Researcher: How does an antibody grip a surface crowded with arginines and lysines, whose charged tips sit on long, greasy stems? The target is a bacterial protein with a fluoroacetyl-CoA-specific thioesterase-like domain.

Target sequence: MPNIQIGLKGEEEMVVGRLDLASMMGNIGAEVLSTHRVVLLMELAARNAIKTCIPEGMMTVGTFIRIQHLAASPLGSKVHAEAFLKKVDGRKLVFDVIARDEFEKIAEGENEQLMVSINKFLERVERKTIKKV

Starting antibody Fv: VH: QVQLQQSGPRLVRPSQTLSLTCAISGDSVTNSKFLWSWIRQSPSRGLEWLGRTIYKGRWHNDYAVSVKSRITVNPDTSRNQFTLQLNSVTPEDTALYYCARMYDGVMETKPEEEYWGQGTLVTVSS VL: QSALTQPASVSGSPGQSITISCTGTSSNIGGYAEVSWYQQHPDKAPKVLLYEVSWRMSGVSSRFSGSKSGNTASLTISGLQAEDQADYHCSSAAGKFQMVFGGGTKLTVL

Predicted complex (target, then binder):
């Protein structure tokens, strides 16, 4: 694998909008950043760490995410995620991920990405599609 | 260990159907990790992939464009084998035919081994 | 004609390194990760050495390495040994559910 080294860092940032709130998930009155949006931000940070290192015809797919959502962030908060490549095991890439708002660390966890052939992946998916006449 | 044992006629006349069988031991034709493939080899054209079958909830067949109108690959779960049928053969179909088990993994960290049959030389001649 | 172009023959002396090329198009090698290299000794079935350009199958010597640039894949054999004398074939995905081979290269070890 070319130039994918432990210590690669990726980042991503968001500002919490109304579509990002836990109240959109049915938690009445919870005008705070929902956990699944934190997960999305962290995964984007991990993808950013390696996006320039992916060989032609390959992509990464998420295979594991573990997160602890440690603190709430209100509407309008700026939230920053970082991902650090800590392990490379063949095609498996393991990241430590963190997220912070302007005040504190709000989440931490681990993300695994697997490097796969785009063609093989899409062929596998197409085999699940009902063939139409 | 996995073994692929080929059988079938060695001489076929033009316009007839070439039929070959590949018997599998040490694995199942329904093992969804593997493509059960036919490949042929001739001095003039080298190796040529012909087609394959795989079981993933149902049987899926893929055939090379060059032979798609004439080829069928049939699995047989009761006998744990798969067959090649190539219709309307011509002398250009004369070749050494192989069956093979090829890996179809995507999410695994490394591939499984390929296994090839012993080869069957088929001559298409009057 | 083979979809992938390989030199008909290559030769080298024991201990040398040689490279075998495999040239296709953006519709196969240039567009797909599924590029493999096979070794075939006389009267034997081909044996896969490398898959997905550069990954060695289990038990394959580190003397065998692979790379790809644009529409050309390369197999490099370092420290040539007499038993490396064989035919070598490349293969590639060639669109959805399609696979093609190169014409093959005869390697002679002098």
């Amino acid at each position: 694998m070319p130039n994918i080294q432990i210590g690669l860092k990726g980042e991503e940032e968001m500002v919490v909008g109304r579509l990002d709130l836990a109240s959109m998930m049915g938690n009445i009155g919870a005008e705070v950043l929902s956990t699944h949006r934190v997960v999305l931000l962290m995964e984007l940070a991990a993808r950013n760490a390696i996006k320039t290192c992916i060989p032609e015809g390959m992509m990464t797919v998420g295979t594991f995410i573990r997160i602890q959502h440690l603190a709430a962030s209100p509407l309008g908060s700026k939230v920053h995620a970082e991902a650090f490549l800590k392990k490379v095991d063949g095609r498996k890439l393991v990241f430590d991920v963190i997220a912070r708002d302007e005040f504190e660390k709000i989440a931490e966890g681990e993300n695994e990405q697997l490097m796969v052939s785009i063609n093989k992946f899409l062929e596998r998916v197409e085999r699940k599609t009902i063939k139409k006449v | 260990q996995v073994q692929l044992q080929q059988s079938g006629p060695r001489l076929v006349r033009p316009s007839q159907t070439l039929s070959l069988t590949c018997a599998i031991s040490g694995d199942s034709v329904t093992n969804s990790k593997f493509l059960w493939s036919w490949i042929r080899q001739s001095p003039s054209r080298g190796l040529e992939w012909l087609g394959r079958t795989i079981y993933k909830g149902r049987w899926h067949n893929d055939y090379a464009v060059s032979v798609k109108s004439r080829i069928t690959v049939n699995p047989d779960t009761s006998r744990n084998q798969f067959t090649l049928q190539l219709n309307s053969v011509t002398p250009e179909d004369t070749a050494l035919y192989y069956c093979a088990r090829m890996y179809d993994g995507v999410m695994e960290t490394k591939p499984e081994e390929e296994y090839w049959g012993q080869g069957t030389l088929v001559t298409v001649s009057s | 004609q083979s979809a992938l172009t390989q030199p008909a023959s290559v030769s080298g002396s024991p201990g040398q390194s040689i490279t075998i090329s495999c040239t296709g198009t953006s519709s196969n090698i240039g567009g797909y990760a599924e590029v493999s290299w096979y070794q075939q000794h006389p009267d034997k079935a081909p044996k896969v050495l490398l898959y997905e350009v550069s990954w060695r199958m289990s038990g394959v010597s580190s003397r065998f390495s692979g790379s790809k640039s644009g529409n050309t894949a390369s197999l490099t054999i370092s420290g040539l040994q007499a038993e490396d004398q064989a035919d070598y074939h490349c293969s590639s995905a060639a669109g959805k559910f399609q696979m093609v081979f190169g014409g093959g290269t005869k390697l002679t070890v002098l």

Modeller: Every structure and binding verdict here comes from computation, with nothing measured. HC and LC mark the antibody's heavy and light chains, each numbered sequentially.

Researcher: The first candidate is HC G105E + LC W55Y. HC Gly105 grazes target Lys120 and Arg124; LC Trp55 rests against target Met1, Gly90 and Arg91. Do you estimate that this strengthens, weakens or preserves binding?

Modeller: Strengthens, by this estimate, making it the working design. HC Glu105 only brushes target Lys120, while LC Tyr55 keeps tryptophan's partners and adds target Pro2. LC Ser54 gains a hydrogen bond to target Met1's backbone. Either swap could be responsible.

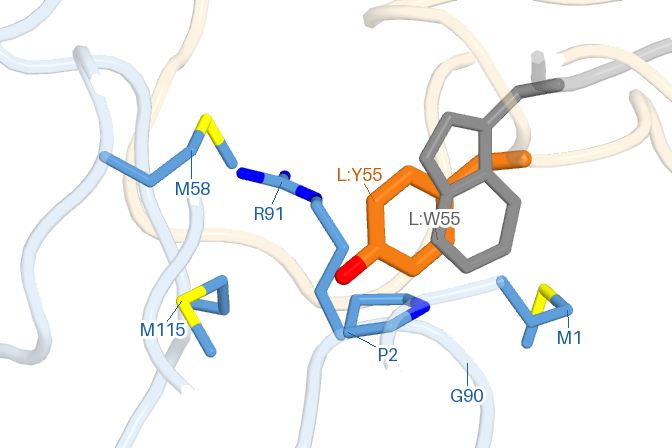
LC W55Y beside target Met1, Pro2, Gly90 and Arg91, with the old side chain gray, the new orange and target residues blue. The close-ups each come from a single predicted structure, whose polar contacts are dashed; the text counts only contacts that most of the models share.

Researcher: HC Arg52 sits near the similarly charged target Arg127, and LC Glu52 salt-bridges target Arg91. Up, down or flat for HC R52A + LC E52V?

Modeller: Predicted binding goes far down, with no reliable placement. Losing the bridge may outweigh any relief from repulsion.

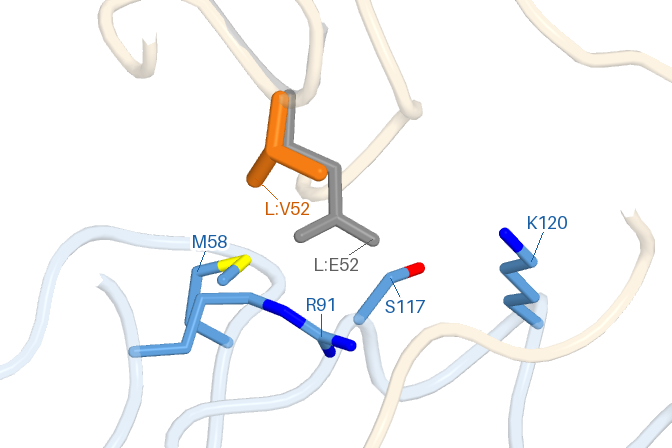
LC E52V, overlaid on the earlier pose, near target Met58, Arg91 and Ser117.

Researcher: HC Ile54 leans on target Arg127. How would you describe the impact of HC I54W?

Modeller: Negative, the prediction suggests. No convincing arrangement emerges; perhaps compact isoleucine fits beside the arginine more easily than a broad ring.

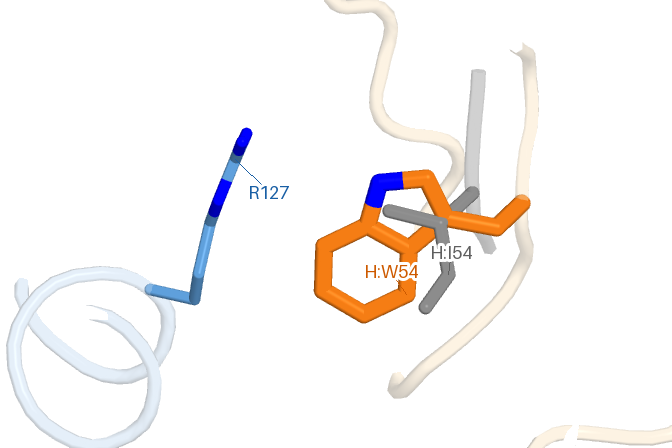
HC I54W beside target Arg127.

Researcher: HC Lys110 skims target Asp89. LC Glu34 hydrogen-bonds to target Ser117, Asn119 and the Lys120 backbone. Your estimate for HC K110Y + LC E34Y?

Modeller: It greatly weakens binding, by this estimate, leaving the geometry uncertain. A bulky ring plausibly disrupts those hydrogen bonds, though the HC swap may contribute.

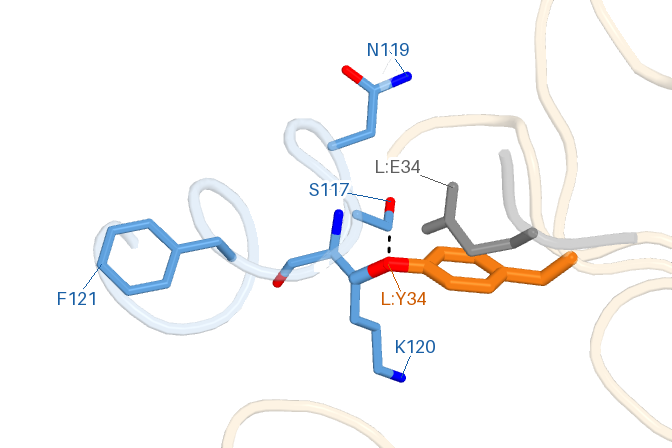
LC E34Y among target Ser117, Asn119, Lys120 and Phe121.

Researcher: HC Asp104 forms a salt bridge with target Arg127, and LC Lys96 with target Glu126. Which way does HC D104E + LC K96T move binding?

Modeller: Down, as modelled, without a dependable structure. Threonine cannot keep lysine's bridge, and glutamate's extra length may misplace the other charge.

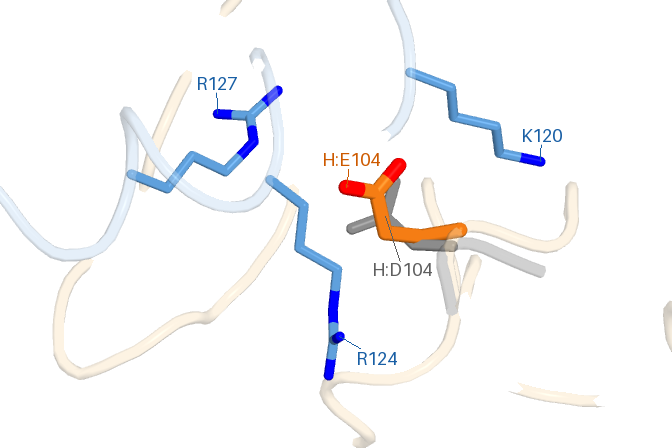
HC D104E near target Lys120, Arg124 and Arg127.

Researcher: HC Glu108 makes a backbone hydrogen bond to target Arg91. What impact does HC E108N have?

Modeller: Most likely negative, and the predicted placement is unreliable. Asparagine could make the same backbone bond, so I suspect the lost negative charge matters near this basic surface.

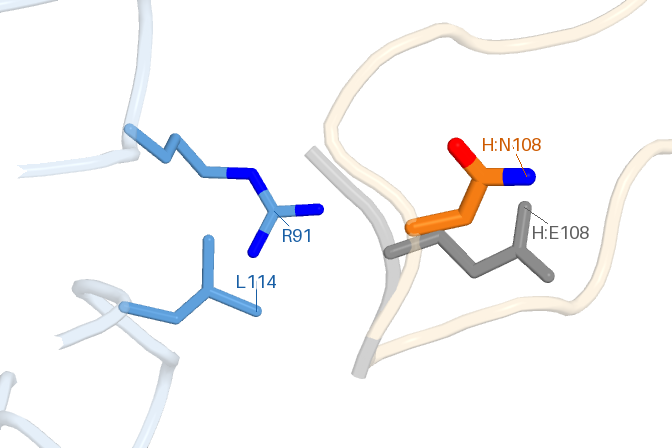
HC E108N beside target Arg91 and Leu114.

Researcher: HC Tyr103 lightly contacts target Lys120; LC Tyr55 covers target Met1, Pro2, Gly90 and Arg91. Does HC Y103H + LC Y55R strengthen, weaken or preserve binding?

Modeller: Weakens it sharply, by this estimate, with no trustworthy complex. One possible cause is replacing a packing ring with a positive charge beside target Arg91.

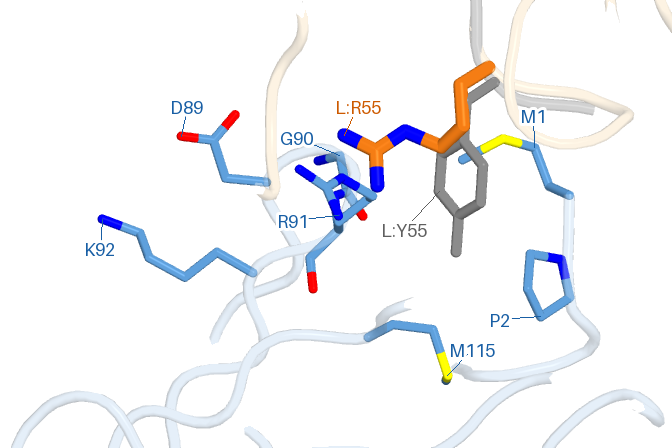
LC Y55R, overlaid on the earlier pose, near target Met1, Pro2, Gly90 and Arg91.

Researcher: LC E34H + LC Y55W changes the glutamate bonded to target Ser117 and Asn119, and the tyrosine against target Arg91. Up, down or flat?

Modeller: Far down in the prediction, and the contacts are unresolved. Tryptophan is accommodated in the starting design, so suspicion falls mainly on histidine, a poor mimic of a carboxylate.

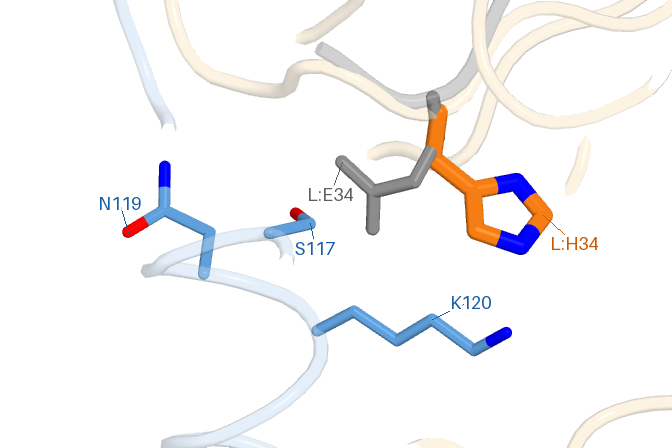
LC E34H beside target Ser117, Asn119 and Lys120.

Researcher: Back at HC Glu108, with its backbone bond to target Arg91, how would you describe HC E108D?

Modeller: Its predicted impact is negligible, so the working design keeps glutamate. The backbone bond survives, although HC Asp104 loses its bridge to target Arg127. Set beside asparagine, this suggests charge matters more here than length.

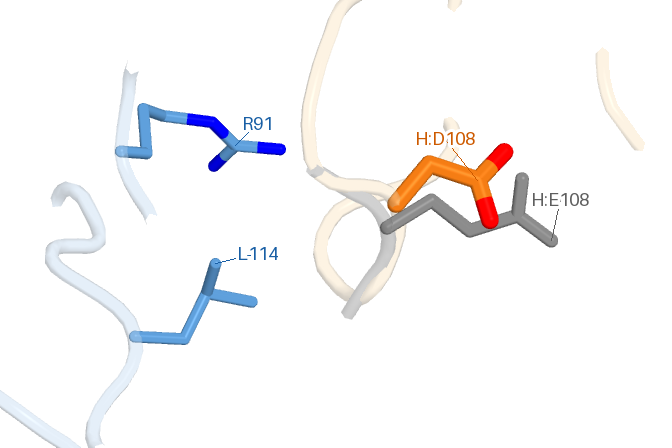
HC E108D beside target Arg91 and Leu114.

Researcher: HC Thr109 brushes target Asp89, Arg91, Lys92 and Leu114, while LC Glu34 bonds to target Ser117 and Asn119. Your estimate for HC T109Y + LC E34Y?

Modeller: Much weaker predicted binding, with no settled placement. Every candidate with a ring at LC 34 fares badly, suggesting a tight polar site, though each carries a second swap.

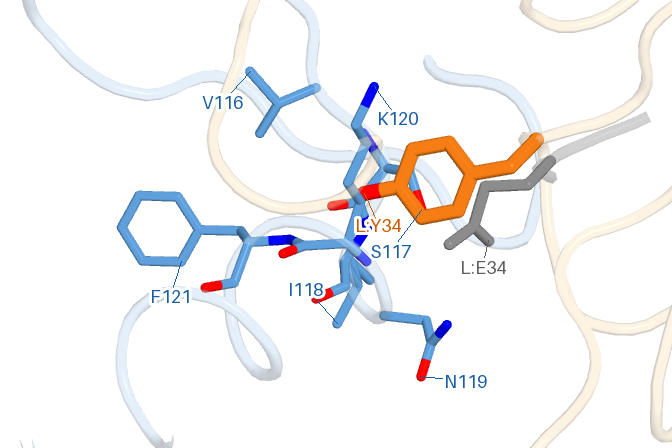
LC E34Y, overlaid on the earlier pose, near target Ser117, Asn119 and Lys120.

Researcher: HC His60 sits against target Arg127. LC Phe97 lies across target Glu123, Glu126 and Arg127, with a backbone hydrogen bond to the first. Up, down or flat for HC H60Q + LC F97I?

Modeller: Far down, as predicted, and the structure is too uncertain to show new contacts. Both swaps take a flat ring away from target Arg127, which may cost packing, but their effects cannot be separated.

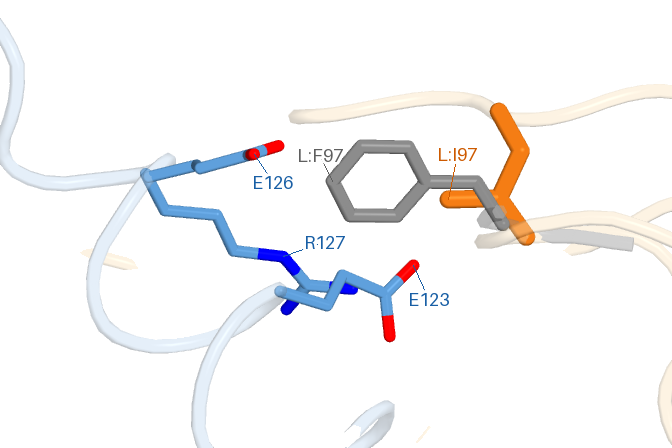
LC F97I beside target Glu123, Glu126 and Arg127.

Researcher: HC Lys56 just reaches target Arg124 and Arg127. What is the impact of HC K56L?

Modeller: Strongly positive, as computed, and it joins the working design. HC Leu56 nestles against target Arg124, Arg127 and Lys128, probably removing repulsion while covering their hydrocarbon stems. HC Ser32 gains a backbone hydrogen bond to target Arg124. The improvement comes despite HC Asp104 losing its bridge to target Arg127, and HC Val106 its contacts with target Arg91 and Val116.

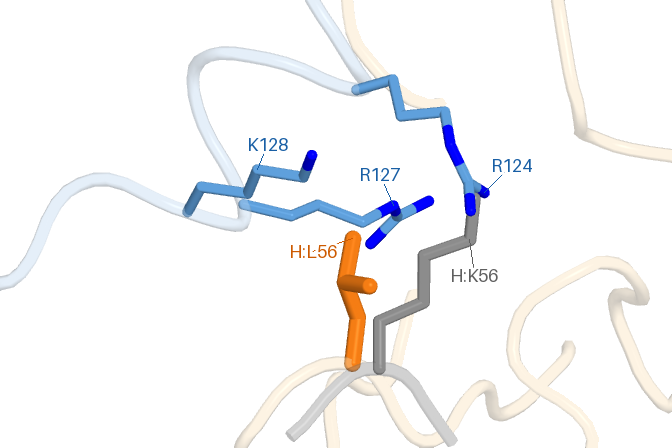
HC K56L beside target Arg124, Arg127 and Lys128.

Researcher: HC Thr109 now makes a backbone hydrogen bond to target Arg91. LC Glu34 bonds to target Ser117 and Asn119 but lies near target Glu123. Does HC T109E + LC E34D strengthen, weaken or preserve binding?

Modeller: Strengthens, by this estimate, and both carry forward. HC Glu109 keeps the backbone bond and salt-bridges target Lys92, despite nearby target Asp89. The shorter LC Asp34 keeps both hydrogen bonds while escaping target Glu123's like charge. Either could explain the gain.

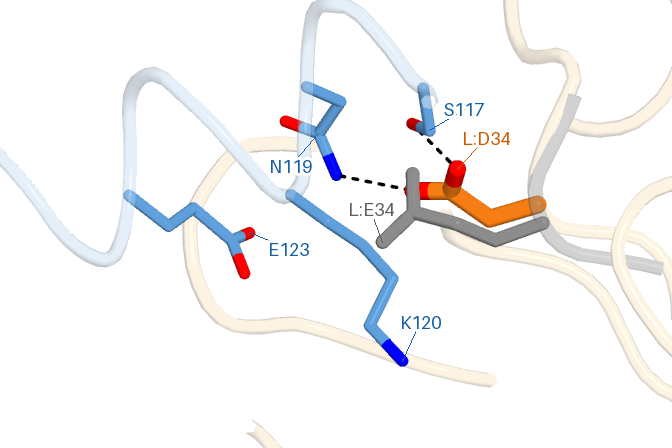
LC E34D among target Ser117, Asn119, Lys120 and Glu123.

Researcher: HC Ile54 rests on target Arg127, and HC Tyr103 has a backbone bond to target Lys120. Which way does HC I54W + HC Y103W move binding?

Modeller: Down, as modelled. HC Trp54 still meets target Arg127, HC Trp103 lies against target Arg91, and HC Glu105 gains a bridge there. But HC Leu56 loses its packing on target Arg127, and HC His60 its bond to that residue's backbone, which may cost more.

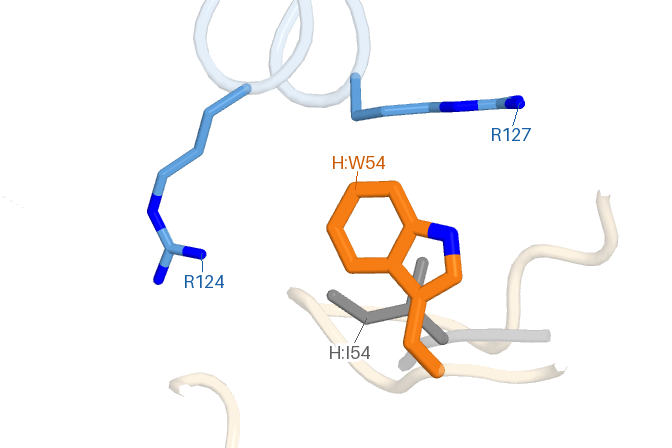
HC I54W near target Arg124 and Arg127.

Researcher: HC Ser32 bonds through its backbone to target Arg124. LC Phe97 does so to target Glu123, and lies across target Glu123, Glu126 and Arg127. How would you describe the impact of HC S32Y + LC F97Y?

Modeller: Negligible, the prediction suggests, so neither is kept. Those contacts persist, and LC Tyr97 adds hydrogen bonds to target Glu126 and the Glu123 backbone. They may merely replace bonds to water.

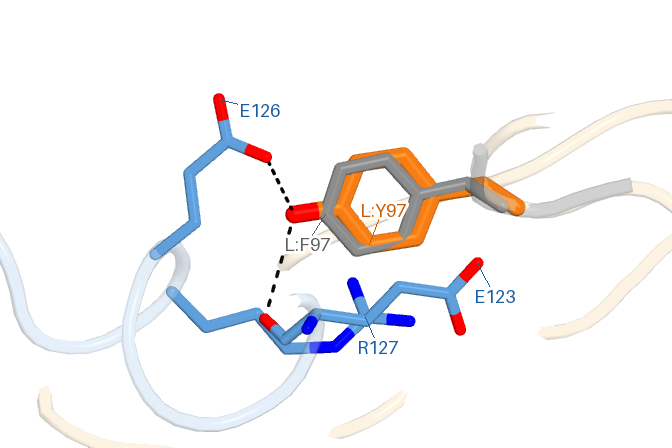
LC F97Y beside target Glu123, Glu126 and Arg127.

Researcher: HC Asp104 now bridges to target Arg124, and HC Glu108 retains its backbone bond to target Arg91. Your estimate for HC D104Y + HC E108K?

Modeller: It weakens predicted binding. HC Tyr104 lies against target Lys120, Arg124 and Arg127 and hydrogen-bonds to target Glu123 and Arg127, while HC Lys108 keeps the backbone bond. However, the salt bridge goes, and HC Leu56 slips off target Arg127. The extra contacts probably cannot repay removing two acids and adding a base.

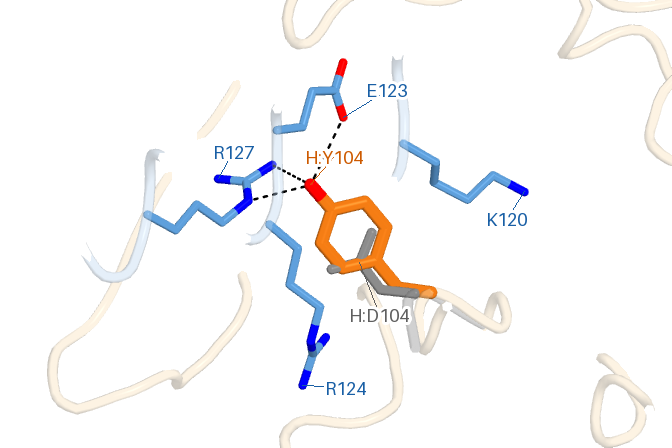
HC D104Y among target Lys120, Glu123, Arg124 and Arg127.

Researcher: Which design comes out best overall?

Modeller: The one carrying HC G105E + HC K56L + HC T109E + LC W55Y + LC E34D. Its predicted binding is far better than the starting design's, with moderate confidence in the interface.

Its sequence: VH: QVQLQQSGPRLVRPSQTLSLTCAISGDSVTNSKFLWSWIRQSPSRGLEWLGRTIYLGRWHNDYAVSVKSRITVNPDTSRNQFTLQLNSVTPEDTALYYCARMYDEVMEEKPEEEYWGQGTLVTVSS VL: QSALTQPASVSGSPGQSITISCTGTSSNIGGYADVSWYQQHPDKAPKVLLYEVSYRMSGVSSRFSGSKSGNTASLTISGLQAEDQADYHCSSAAGKFQMVFGGGTKLTVL

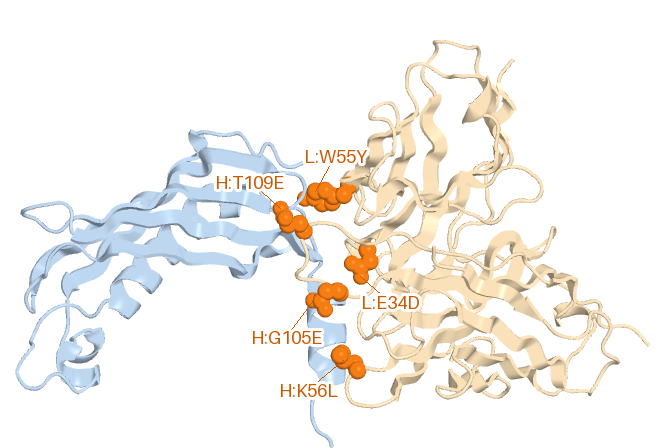
The final complex, with the target pale blue, the binder pale orange and side chains that differ from the start as orange spheres.

Researcher: So what does this target want from a binder?

Modeller: The predictions favor nonpolar packing along the basic side chains, with acids near their tips. The clearest case is HC Leu56 against target Arg124, Arg127 and Lys128, supported by HC Ile54 and His60. HC Asp62 pairs with target Arg127, HC Asp104 and Glu105 with target Arg124, and HC Glu109 with target Lys92. Either acid suits HC 108, while HC Val106 and Met107 cover target Phe121.

They also favor an acid at LC 34 for target Ser117 and Asn119, aromatic rings at LC 55 and 97, and LC Lys96 opposite target Glu126, although that evidence comes from paired swaps. They argue against rings at LC 34, tryptophan at HC 54, positive charges facing the basic patches, and giving up acids merely to add contacts.